The target is an HTH araC/xylS-type domain-containing protein.

Target sequence: MLQMRYNDFEVIKLKIEEKRMRTIKSLIFSRGLTMKEVMEKFGYNSYEGFKRAIKQNRRNRYNEVLSYLKD

Starting minibinder: SDEEDEEVLRRMVEAASDPRLRRRVKRAARRALRRRGLRLGGDPAQLPAVAEAAAEAAKEVLAEERPEIAAEITSPQALSDLGQLVIILLEED

Backbone model:
């Protein structure tokens, strides 16, 4: 992190994406839901498309799904 | 826009390359988590609150040290990115 800042932007971006996906998976599990149920709620029929939307927050999807899953 | 949000993330990552600023952000974030009874390795249900507290603490520090960057942190995307960035920094310890 300290000495590798410019290469680190792409690495940090990927780490953020991974954390987003882990957060959503953890919340789905803690709510007793399935990934399929949440995907269908938001109109996704493929896991890969849903995963990409979450990781990259496409159309603010990460925040919308997060809001749905919060208390 | 996506392009604007990515530029803000890039500026926040650049700011984090300053060791003094990075230390201030981490200290403020740790304090904010402690005040709220939140832990990094805790209950997954706390993850949204952890990210929110971290982002708020970091934005306050940035408002003092890099106000031009803090002024750009206005979208849900930018705040989400900031929270995750701070969590990454804290996990390095």
């Amino acid at each position: 992190m300290l000495q590798m800042r410019y290469n680190d932007f792409e690495v940090i971006k990927l780490k953020i994406e991974e954390k987003r996906m882990r957060t959503i998976k953890s919340l789905i599990f803690s709510r007793g839901l399935t990934m399929k149920e949440v995907m269908e709620k938001f109109g996704y029929n493929s896991y890969e498309g849903f995963k990409r939307a979450i990781k990259q927050n496409r159309r603010n999807r990460y925040n919308e799904v997060l809001s749905y899953l919060k208390d | 826009s996506d392009e604007e949000d990515e530029e803000v993330l890039r500026r926040m990552v650049e700011a984090a390359s300053d060791p003094r600023l990075r230390r201030r952000v981490k200290r403020a974030a740790r304090r904010a988590l402690r005040r709220r009874g939140l832990r990094l390795g805790g209950d997954p249900a706390q993850l949204p609150a952890v990210a929110e507290a971290a982002a708020e603490a970091a934005k306050e520090v940035l408002a003092e040290e890099r106000p031009e960057i803090a002024a750009e942190i206005t979208s849900p995307q930018a705040l989400s990115d900031l929270g995750q960035l701070v969590i990454i920094l804290l996990e390095e310890d």

Every structure and binding effect described here is a computed prediction, and none has been measured.

## Trial 1: Glu6Phe

Glu6, in the binder's first helix, rests against the target's Phe9 and forms a salt bridge with its Lys13. Does the Glu6Phe variant gain or lose affinity?

It is predicted to lose affinity, so Glu6 stays. The new ring still touches Phe9 but cannot pair with Lys13. Losing that charge pair probably outweighs the hydrogen bonds that appear elsewhere, from binder Gln77 and Ser80.

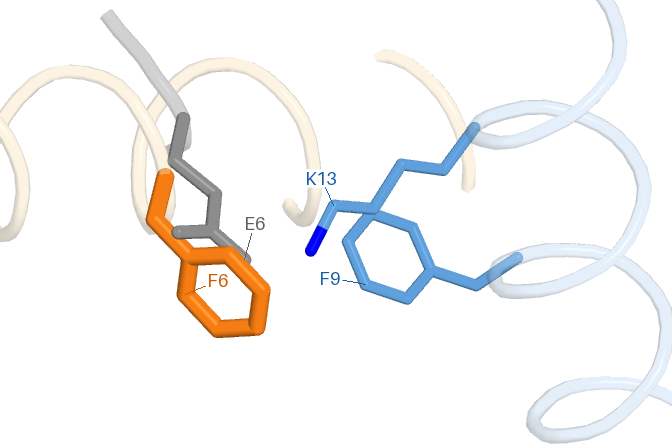
Glu6Phe, with the old side chain in gray, the new one in orange, and target residues Phe9 and Lys13 in blue. The close-ups each come from a single predicted structure, whose polar contacts are dashed; some don't hold up in repeat predictions, and the text doesn't count them.

## Trial 2: Glu92Asn

Glu92, in the binder's fifth helix, has no lasting contact with the target. Is Glu92Asn an upgrade over the parent sequence, the best design so far?

No, it's a sideways move in predicted binding, and it is not kept. Asparagine only grazes target Lys15, probably too lightly to matter.

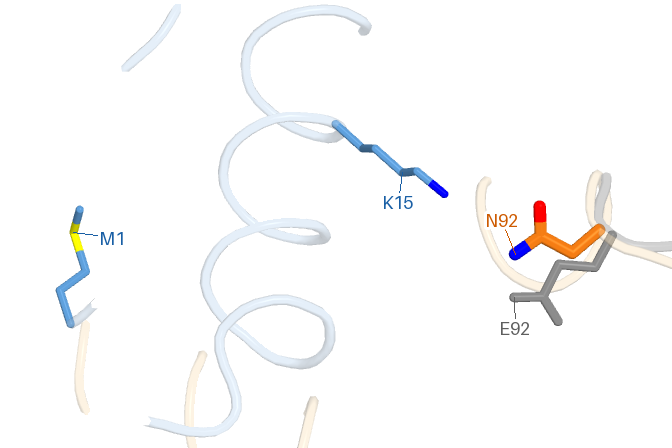
Glu92Asn with target residues Met1 and Lys15.

## Trial 3: Gln77Glu

Gln77, also in the fifth helix, lies against Asn57 in a target loop and hydrogen-bonds to it. How does Gln77Glu change affinity?

It raises predicted affinity, and this variant becomes the parent sequence. Glutamate settles against target Asn60 and hydrogen-bonds to its backbone. The whole binder shifts: its Ser80 gains a hydrogen bond to target Arg20, while its Pro44 and Ile87 leave target Ser26 and Lys19. A negative charge may suit this loop, which carries Arg58 and Arg59.

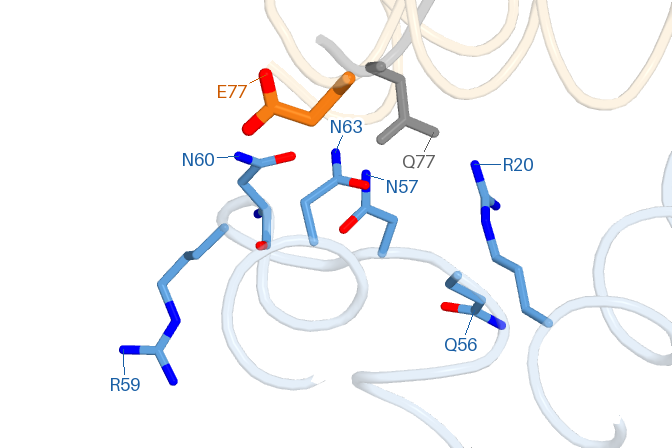
Gln77Glu with target residues Arg20, Gln56, Asn57, Arg59, Asn60 and Asn63.

## Trial 4: Leu47Tyr

Leu47, in the binder's third helix, touches target Thr23. Does the Leu47Tyr variant gain or lose affinity?

Neither: predicted affinity is about the same, and leucine stays. Tyrosine keeps the Thr23 contact and also reaches target Lys19, so there seems to be room for a ring but little reward.

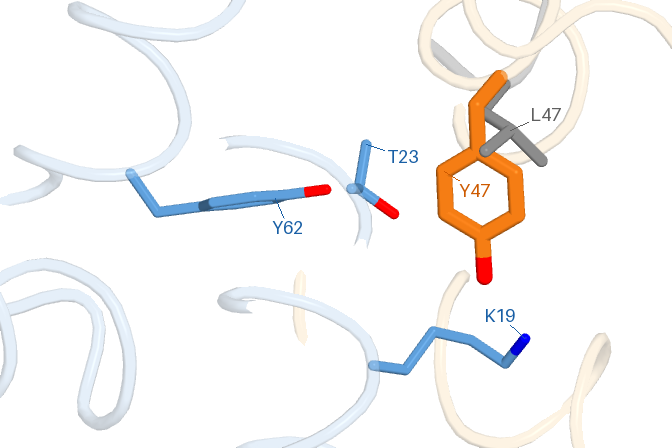
Leu47Tyr with target residues Lys19, Thr23 and Tyr62.

## Trial 5: Ser17Phe

Ser17, in the binder's first helix, sits against target Asn7. Is Ser17Phe an upgrade over the parent sequence?

No, predicted binding holds level, and the substitution is dropped. Phenylalanine meets target Leu2, Gln3, Met4 and Asp8, and binder Val13 and Glu14 also reach Met4. Meanwhile, binder Ile88 loses touch with target Lys19, so gains and losses may cancel.

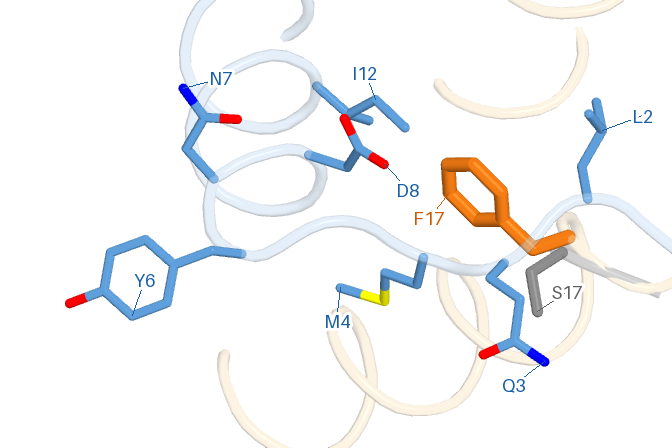
Ser17Phe with target residues including Leu2, Gln3, Met4, Asn7 and Asp8.

## Trial 6: Val13Gln

From the binder's first helix, Val13 nestles against the target's Phe9 and Ile12. What does Val13Gln do to affinity?

It sharply lowers predicted affinity, so valine stays. The binder can no longer be placed reliably on the target. A likely reason is that a longer, polar side chain fits poorly against these hydrophobic residues.

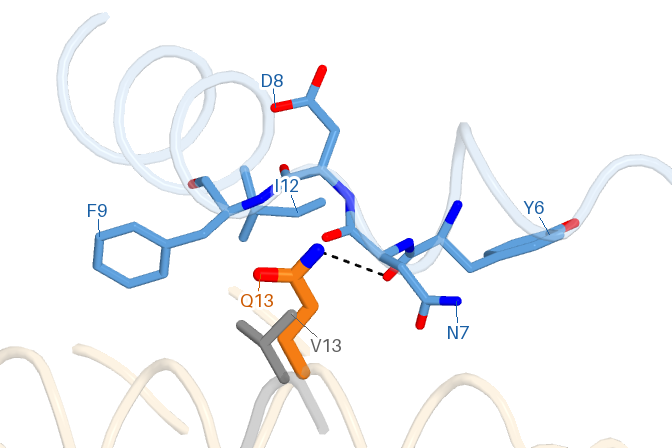
Val13Gln with target residues Tyr6, Asn7, Asp8, Phe9 and Ile12.

## Trial 7: Ile88Arg/Glu92Asp

In the binder's fifth helix, Ile88 now touches target Ile12, Lys15, Ile16 and Lys19, and Glu92 touches target Tyr6. Does Ile88Arg/Glu92Asp gain or lose affinity?

It loses a great deal of predicted affinity and is discarded. No dependable bound structure emerges. Arginine between hydrophobic residues and positive lysines is the natural suspect, though the two substitutions cannot be judged separately.

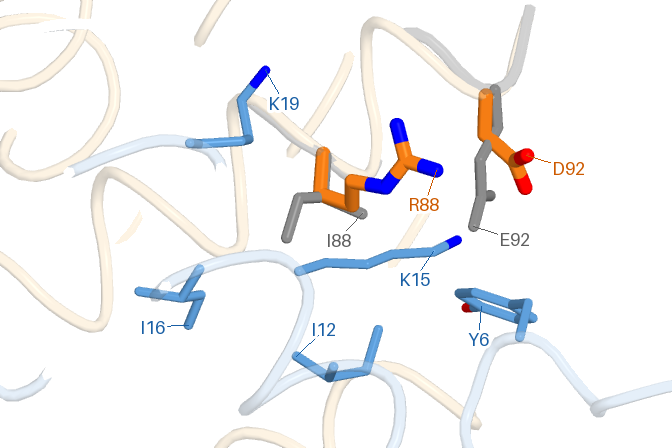
Ile88Arg/Glu92Asp laid onto the parent's pose, with target Tyr6, Ile12, Lys15, Ile16 and Lys19.

## Trial 8: Val13Arg

Binder Val13 still sits on target Phe9 and Ile12. Is Val13Arg an upgrade?

No, it's a steep downgrade in predicted binding, and the parent sequence stands. The binder's placement becomes uncertain. Arginine is long and charged, and burying it against a nonpolar patch is probably costly.

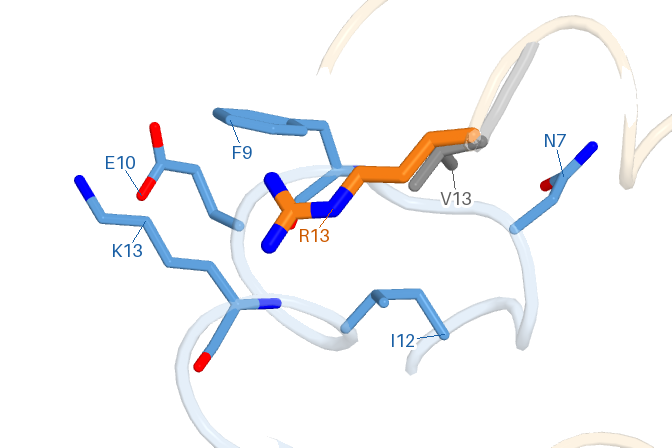
Val13Arg laid onto the parent's pose, with target Asn7, Phe9, Glu10, Ile12 and Lys13.

## Trial 9: Leu9Ile

Leu9, in the binder's first helix, contacts the target's Phe9 and Ile16. How does Leu9Ile change affinity?

Predicted affinity falls steeply, so leucine stays. There is no trustworthy complex whose contacts could explain the drop. Isoleucine matches leucine in size but branches closer to the backbone, which may spoil the fit or strain the helix.

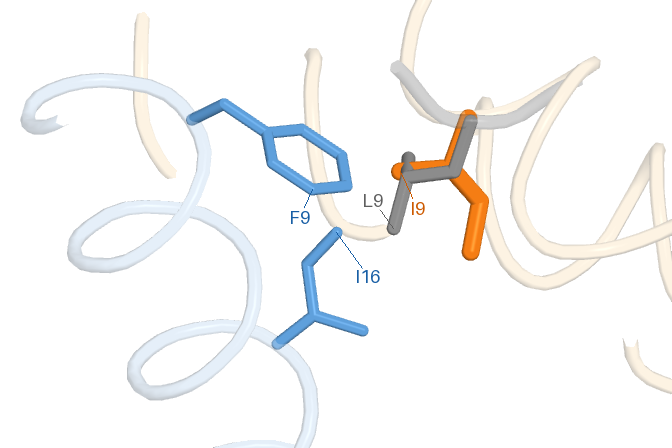
Leu9Ile with target residues Phe9 and Ile16.

## Trial 10: Arg10Tyr/Val13Thr

The binder's Arg10 and Val13 both lean on target Phe9, and Val13 also meets target Ile12. Does Arg10Tyr/Val13Thr gain or lose affinity?

It is predicted to lose heavily and is set aside. How it would sit on the target is unclear. Threonine keeps valine's shape but brings a hydroxyl to a hydrophobic contact, which may hurt, although the tyrosine could also be responsible.

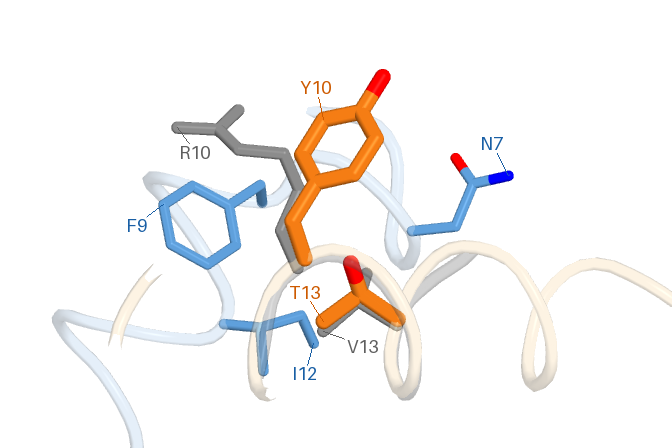
Arg10Tyr/Val13Thr laid onto the parent's pose, with target Asn7, Phe9 and Ile12.

## Trial 11: Leu9Met/Arg22Gly

Binder Leu9 spans target Phe9 and Ile16, while Arg22, in the binder's second helix, just brushes target Tyr6. Is Leu9Met/Arg22Gly an upgrade?

No, it's a predicted downgrade, and neither substitution is kept. Methionine retains leucine's partners and adds target Lys13, but glycine makes no stable contact and binder Ile88 slips off target Lys19. Either methionine's flexibility or glycine's tendency to weaken helices could be the cause.

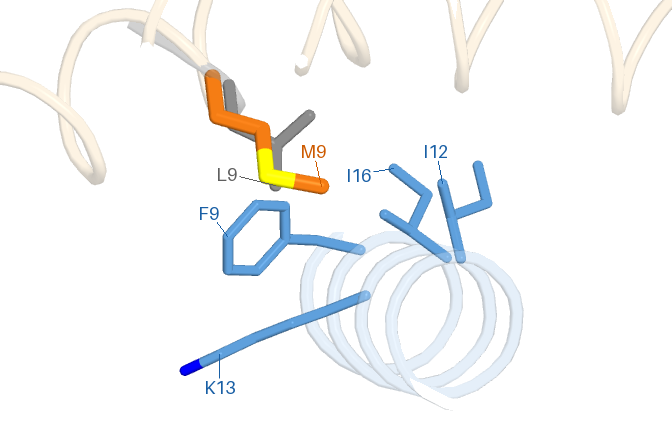
Leu9Met with target residues Phe9, Ile12, Lys13 and Ile16.

## Trial 12: Gln84Leu

Gln84, in the binder's fifth helix, rests on target Ile16. How does Gln84Leu affect affinity?

It raises predicted affinity and joins the parent sequence. Leucine touches target Ile16, Lys19 and Arg20, and binder Ile87 regains Lys19. Binder Ser80 moves its hydrogen bond from target Arg20 to Asn63, while binder Glu77 loses its bond to Asn60. The gain probably comes from matching a nonpolar side chain to Ile16 and the hydrocarbon stems of lysine and arginine.

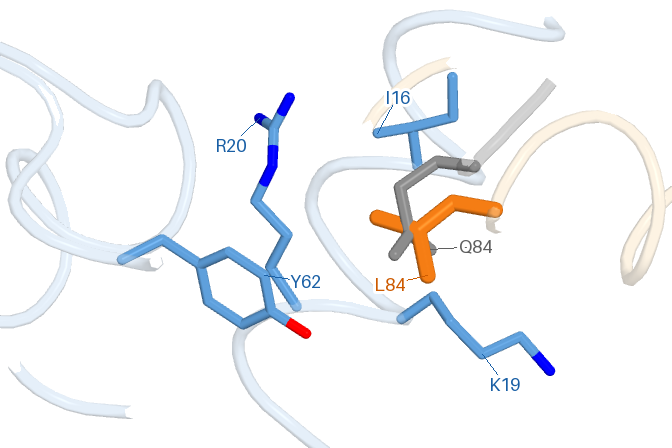
Gln84Leu with target residues Ile16, Lys19, Arg20 and Tyr62.

## Trial 13: Val13Leu

Val13Leu enlarges the binder side chain facing target Phe9 and Ile12 while keeping it hydrophobic. Does this variant gain or lose affinity?

It is predicted to lose affinity, and valine remains. Leucine touches the same residues, so the contacts alone don't explain the loss. The site may favor valine's compact shape as well as its nonpolar surface.

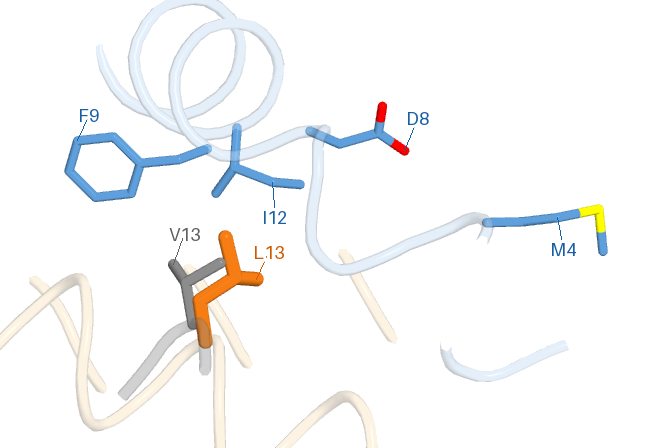
Val13Leu with target residues Met4, Asp8, Phe9 and Ile12.

## Trial 14: Leu9Val

Binder Leu9 reaches both Phe9 and Ile16 on the target. Is Leu9Val an upgrade over the parent sequence?

No, it's a downgrade in predicted binding, so leucine stays. Valine keeps Phe9 but misses Ile16, and a new contact between binder Leu84 and target Tyr62 does not compensate. Like isoleucine, valine branches next to the backbone, suggesting that leucine's shape and reach both matter.

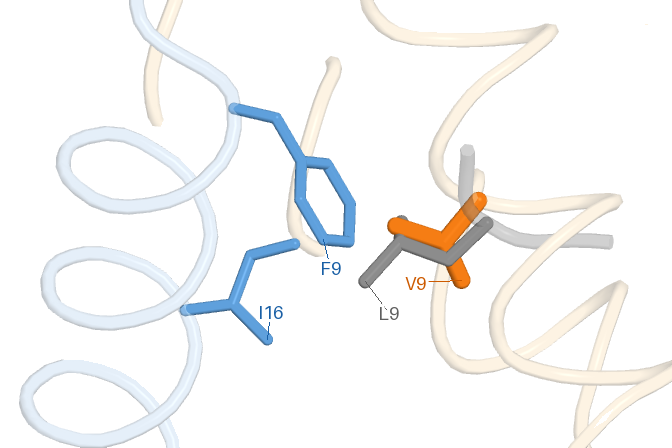
Leu9Val with target residues Phe9 and Ile16.

## Trial 15: Ile87Tyr

Ile87, in the binder's fifth helix, lies against target Lys19. How does Ile87Tyr change affinity?

It leaves predicted affinity roughly unchanged and is not carried forward. Tyrosine also lies against Lys19, while binder Leu47 loses target Thr23. The larger ring finds no new partner, which may be why it adds nothing.

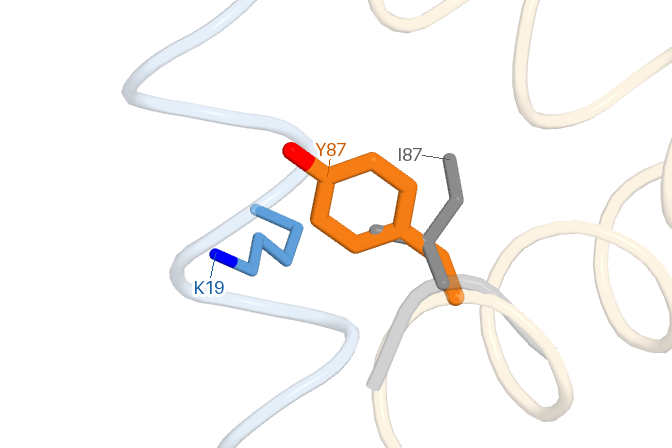
Ile87Tyr with target residue Lys19.

## Trial 16: Ser80Asn

Ser80, in the binder's fifth helix, currently hydrogen-bonds to target Asn63. Does the Ser80Asn variant gain or lose affinity?

It gains predicted affinity and becomes the parent sequence. Asparagine hydrogen-bonds to target Arg20 instead and rests against Tyr62. Nearby, binder Pro76 meets target Asn60, and binder Glu77 recovers its bond to that residue's backbone. The longer amide seems to let the helix engage Arg20 and the loop together.

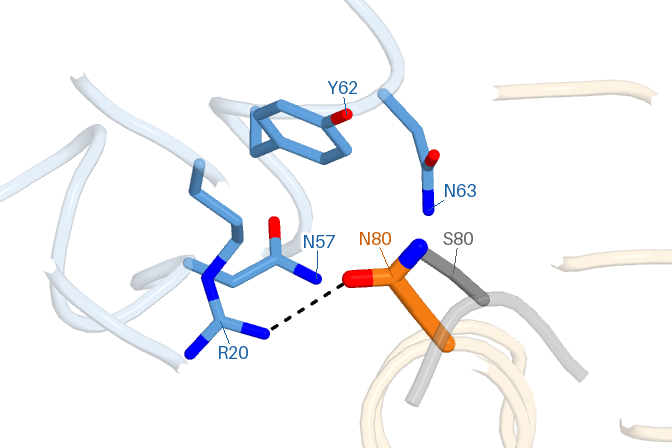
Ser80Asn with target residues Arg20, Asn57, Tyr62 and Asn63.

## Trial 17: Pro44Glu/Ile87Val

Pro44, in the binder's third helix, is by now back against target Ser26, and binder Ile87 touches target Lys19. Is Pro44Glu/Ile87Val an upgrade?

Yes, it's a predicted upgrade, and both substitutions are kept. Glutamate lies against target Arg22, while valine preserves the Lys19 contact. Opposite charges may help, though no salt bridge to Arg22 is modelled, and neither substitution can be credited alone.

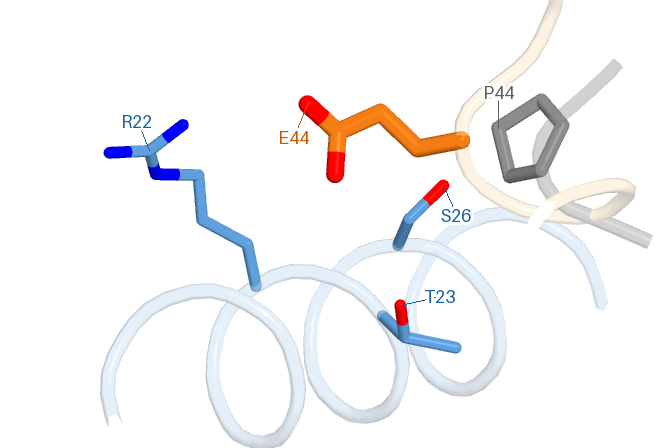
Pro44Glu with target residues Arg22, Thr23 and Ser26.

## Trial 18: Glu77Gln

Binder Glu77 touches target Asn60 and hydrogen-bonds to its backbone. How does Glu77Gln, which restores the starting residue, change affinity?

It lowers predicted affinity, so glutamate stays. Glutamine returns to target Asn57 and bonds to the backbone of Gln56. Farther off, binder Leu9 loses target Lys13, and binder Glu6 moves away from the like charge of target Glu10. As in trial 3, the loop appears to prefer a carboxylate.

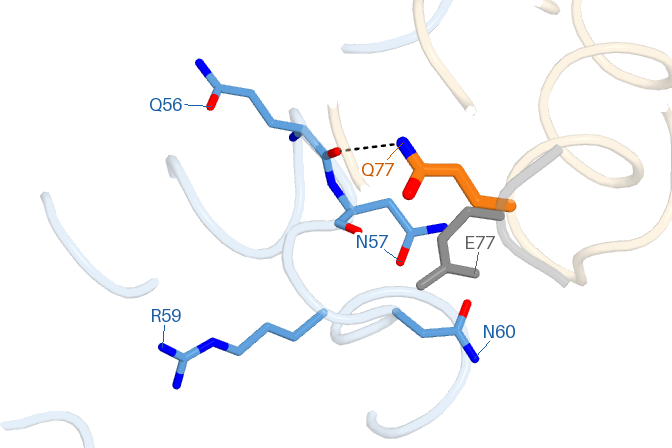
Glu77Gln with target residues Gln56, Asn57, Arg59 and Asn60.

## Trial 19: Asp81Glu/Ile88Val

In the binder's fifth helix, Asp81 forms a salt bridge with target Arg20, and Ile88 sits among target Lys15, Ile16 and Lys19. Does Asp81Glu/Ile88Val gain or lose affinity?

It suffers a large predicted loss and is discarded. Glutamate only skims Ile16 and Arg20, with no salt bridge, and valine keeps the lysines but loses Ile16. Binder Pro76 also leaves target Asn60, and Glu77 loses its backbone bond there. Side-chain length probably matters at one or both substituted positions.

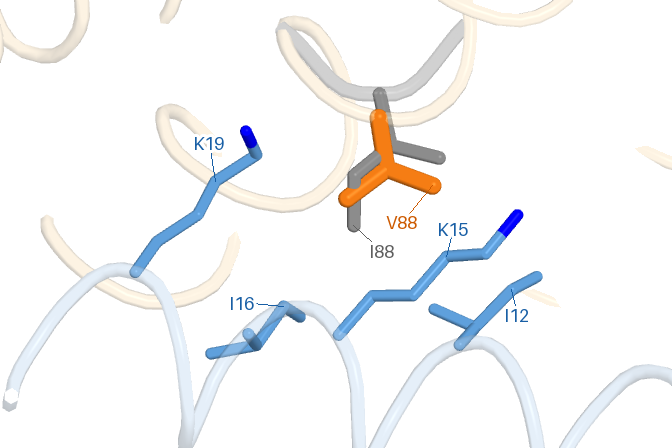
Ile88Val with target residues Ile12, Lys15, Ile16 and Lys19.

## What this target wants

The best design comes from trial 17. It carries Pro44Glu/Gln77Glu/Ser80Asn/Gln84Leu/Ile87Val and is predicted to bind far better than the starting design.

Final sequence: SDEEDEEVLRRMVEAASDPRLRRRVKRAARRALRRRGLRLGGDEAQLPAVAEAAAEAAKEVLAEERPEIAAEITSPEALNDLGLLVVILLEED

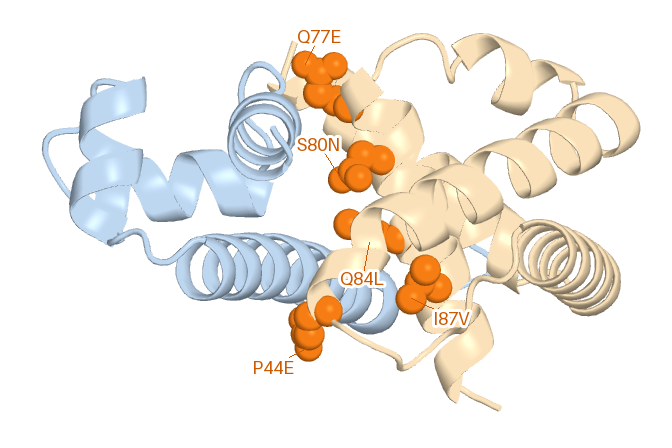
The final complex, with the target in pale blue, the binder in pale orange, and side chains that differ from the start as orange spheres.

The predictions favor closely fitted hydrophobic side chains along the target's Phe9, Ile12 and Ile16. On the binder, that means leucine at 9, valine at 13 and leucine at 84, supported by the untested Leu85 and by Ile88, which is varied only alongside other substitutions.

Around this core, they favor specific polar partners: binder Glu6 for target Lys13, Glu77 for the backbone of target Asn60, and Asn80 and probably Asp81 for target Arg20. The binder's Glu44 and Val87 are favored as a pair.

They argue against polar or larger residues at binder position 13, branching next to the backbone at 9, and probably charge or shortening at 88. Aromatic rings at 17, 47 and 87 are tolerated but bring no predicted gain, so matching this target's shape and chemistry appears to count for more than simply touching more of it.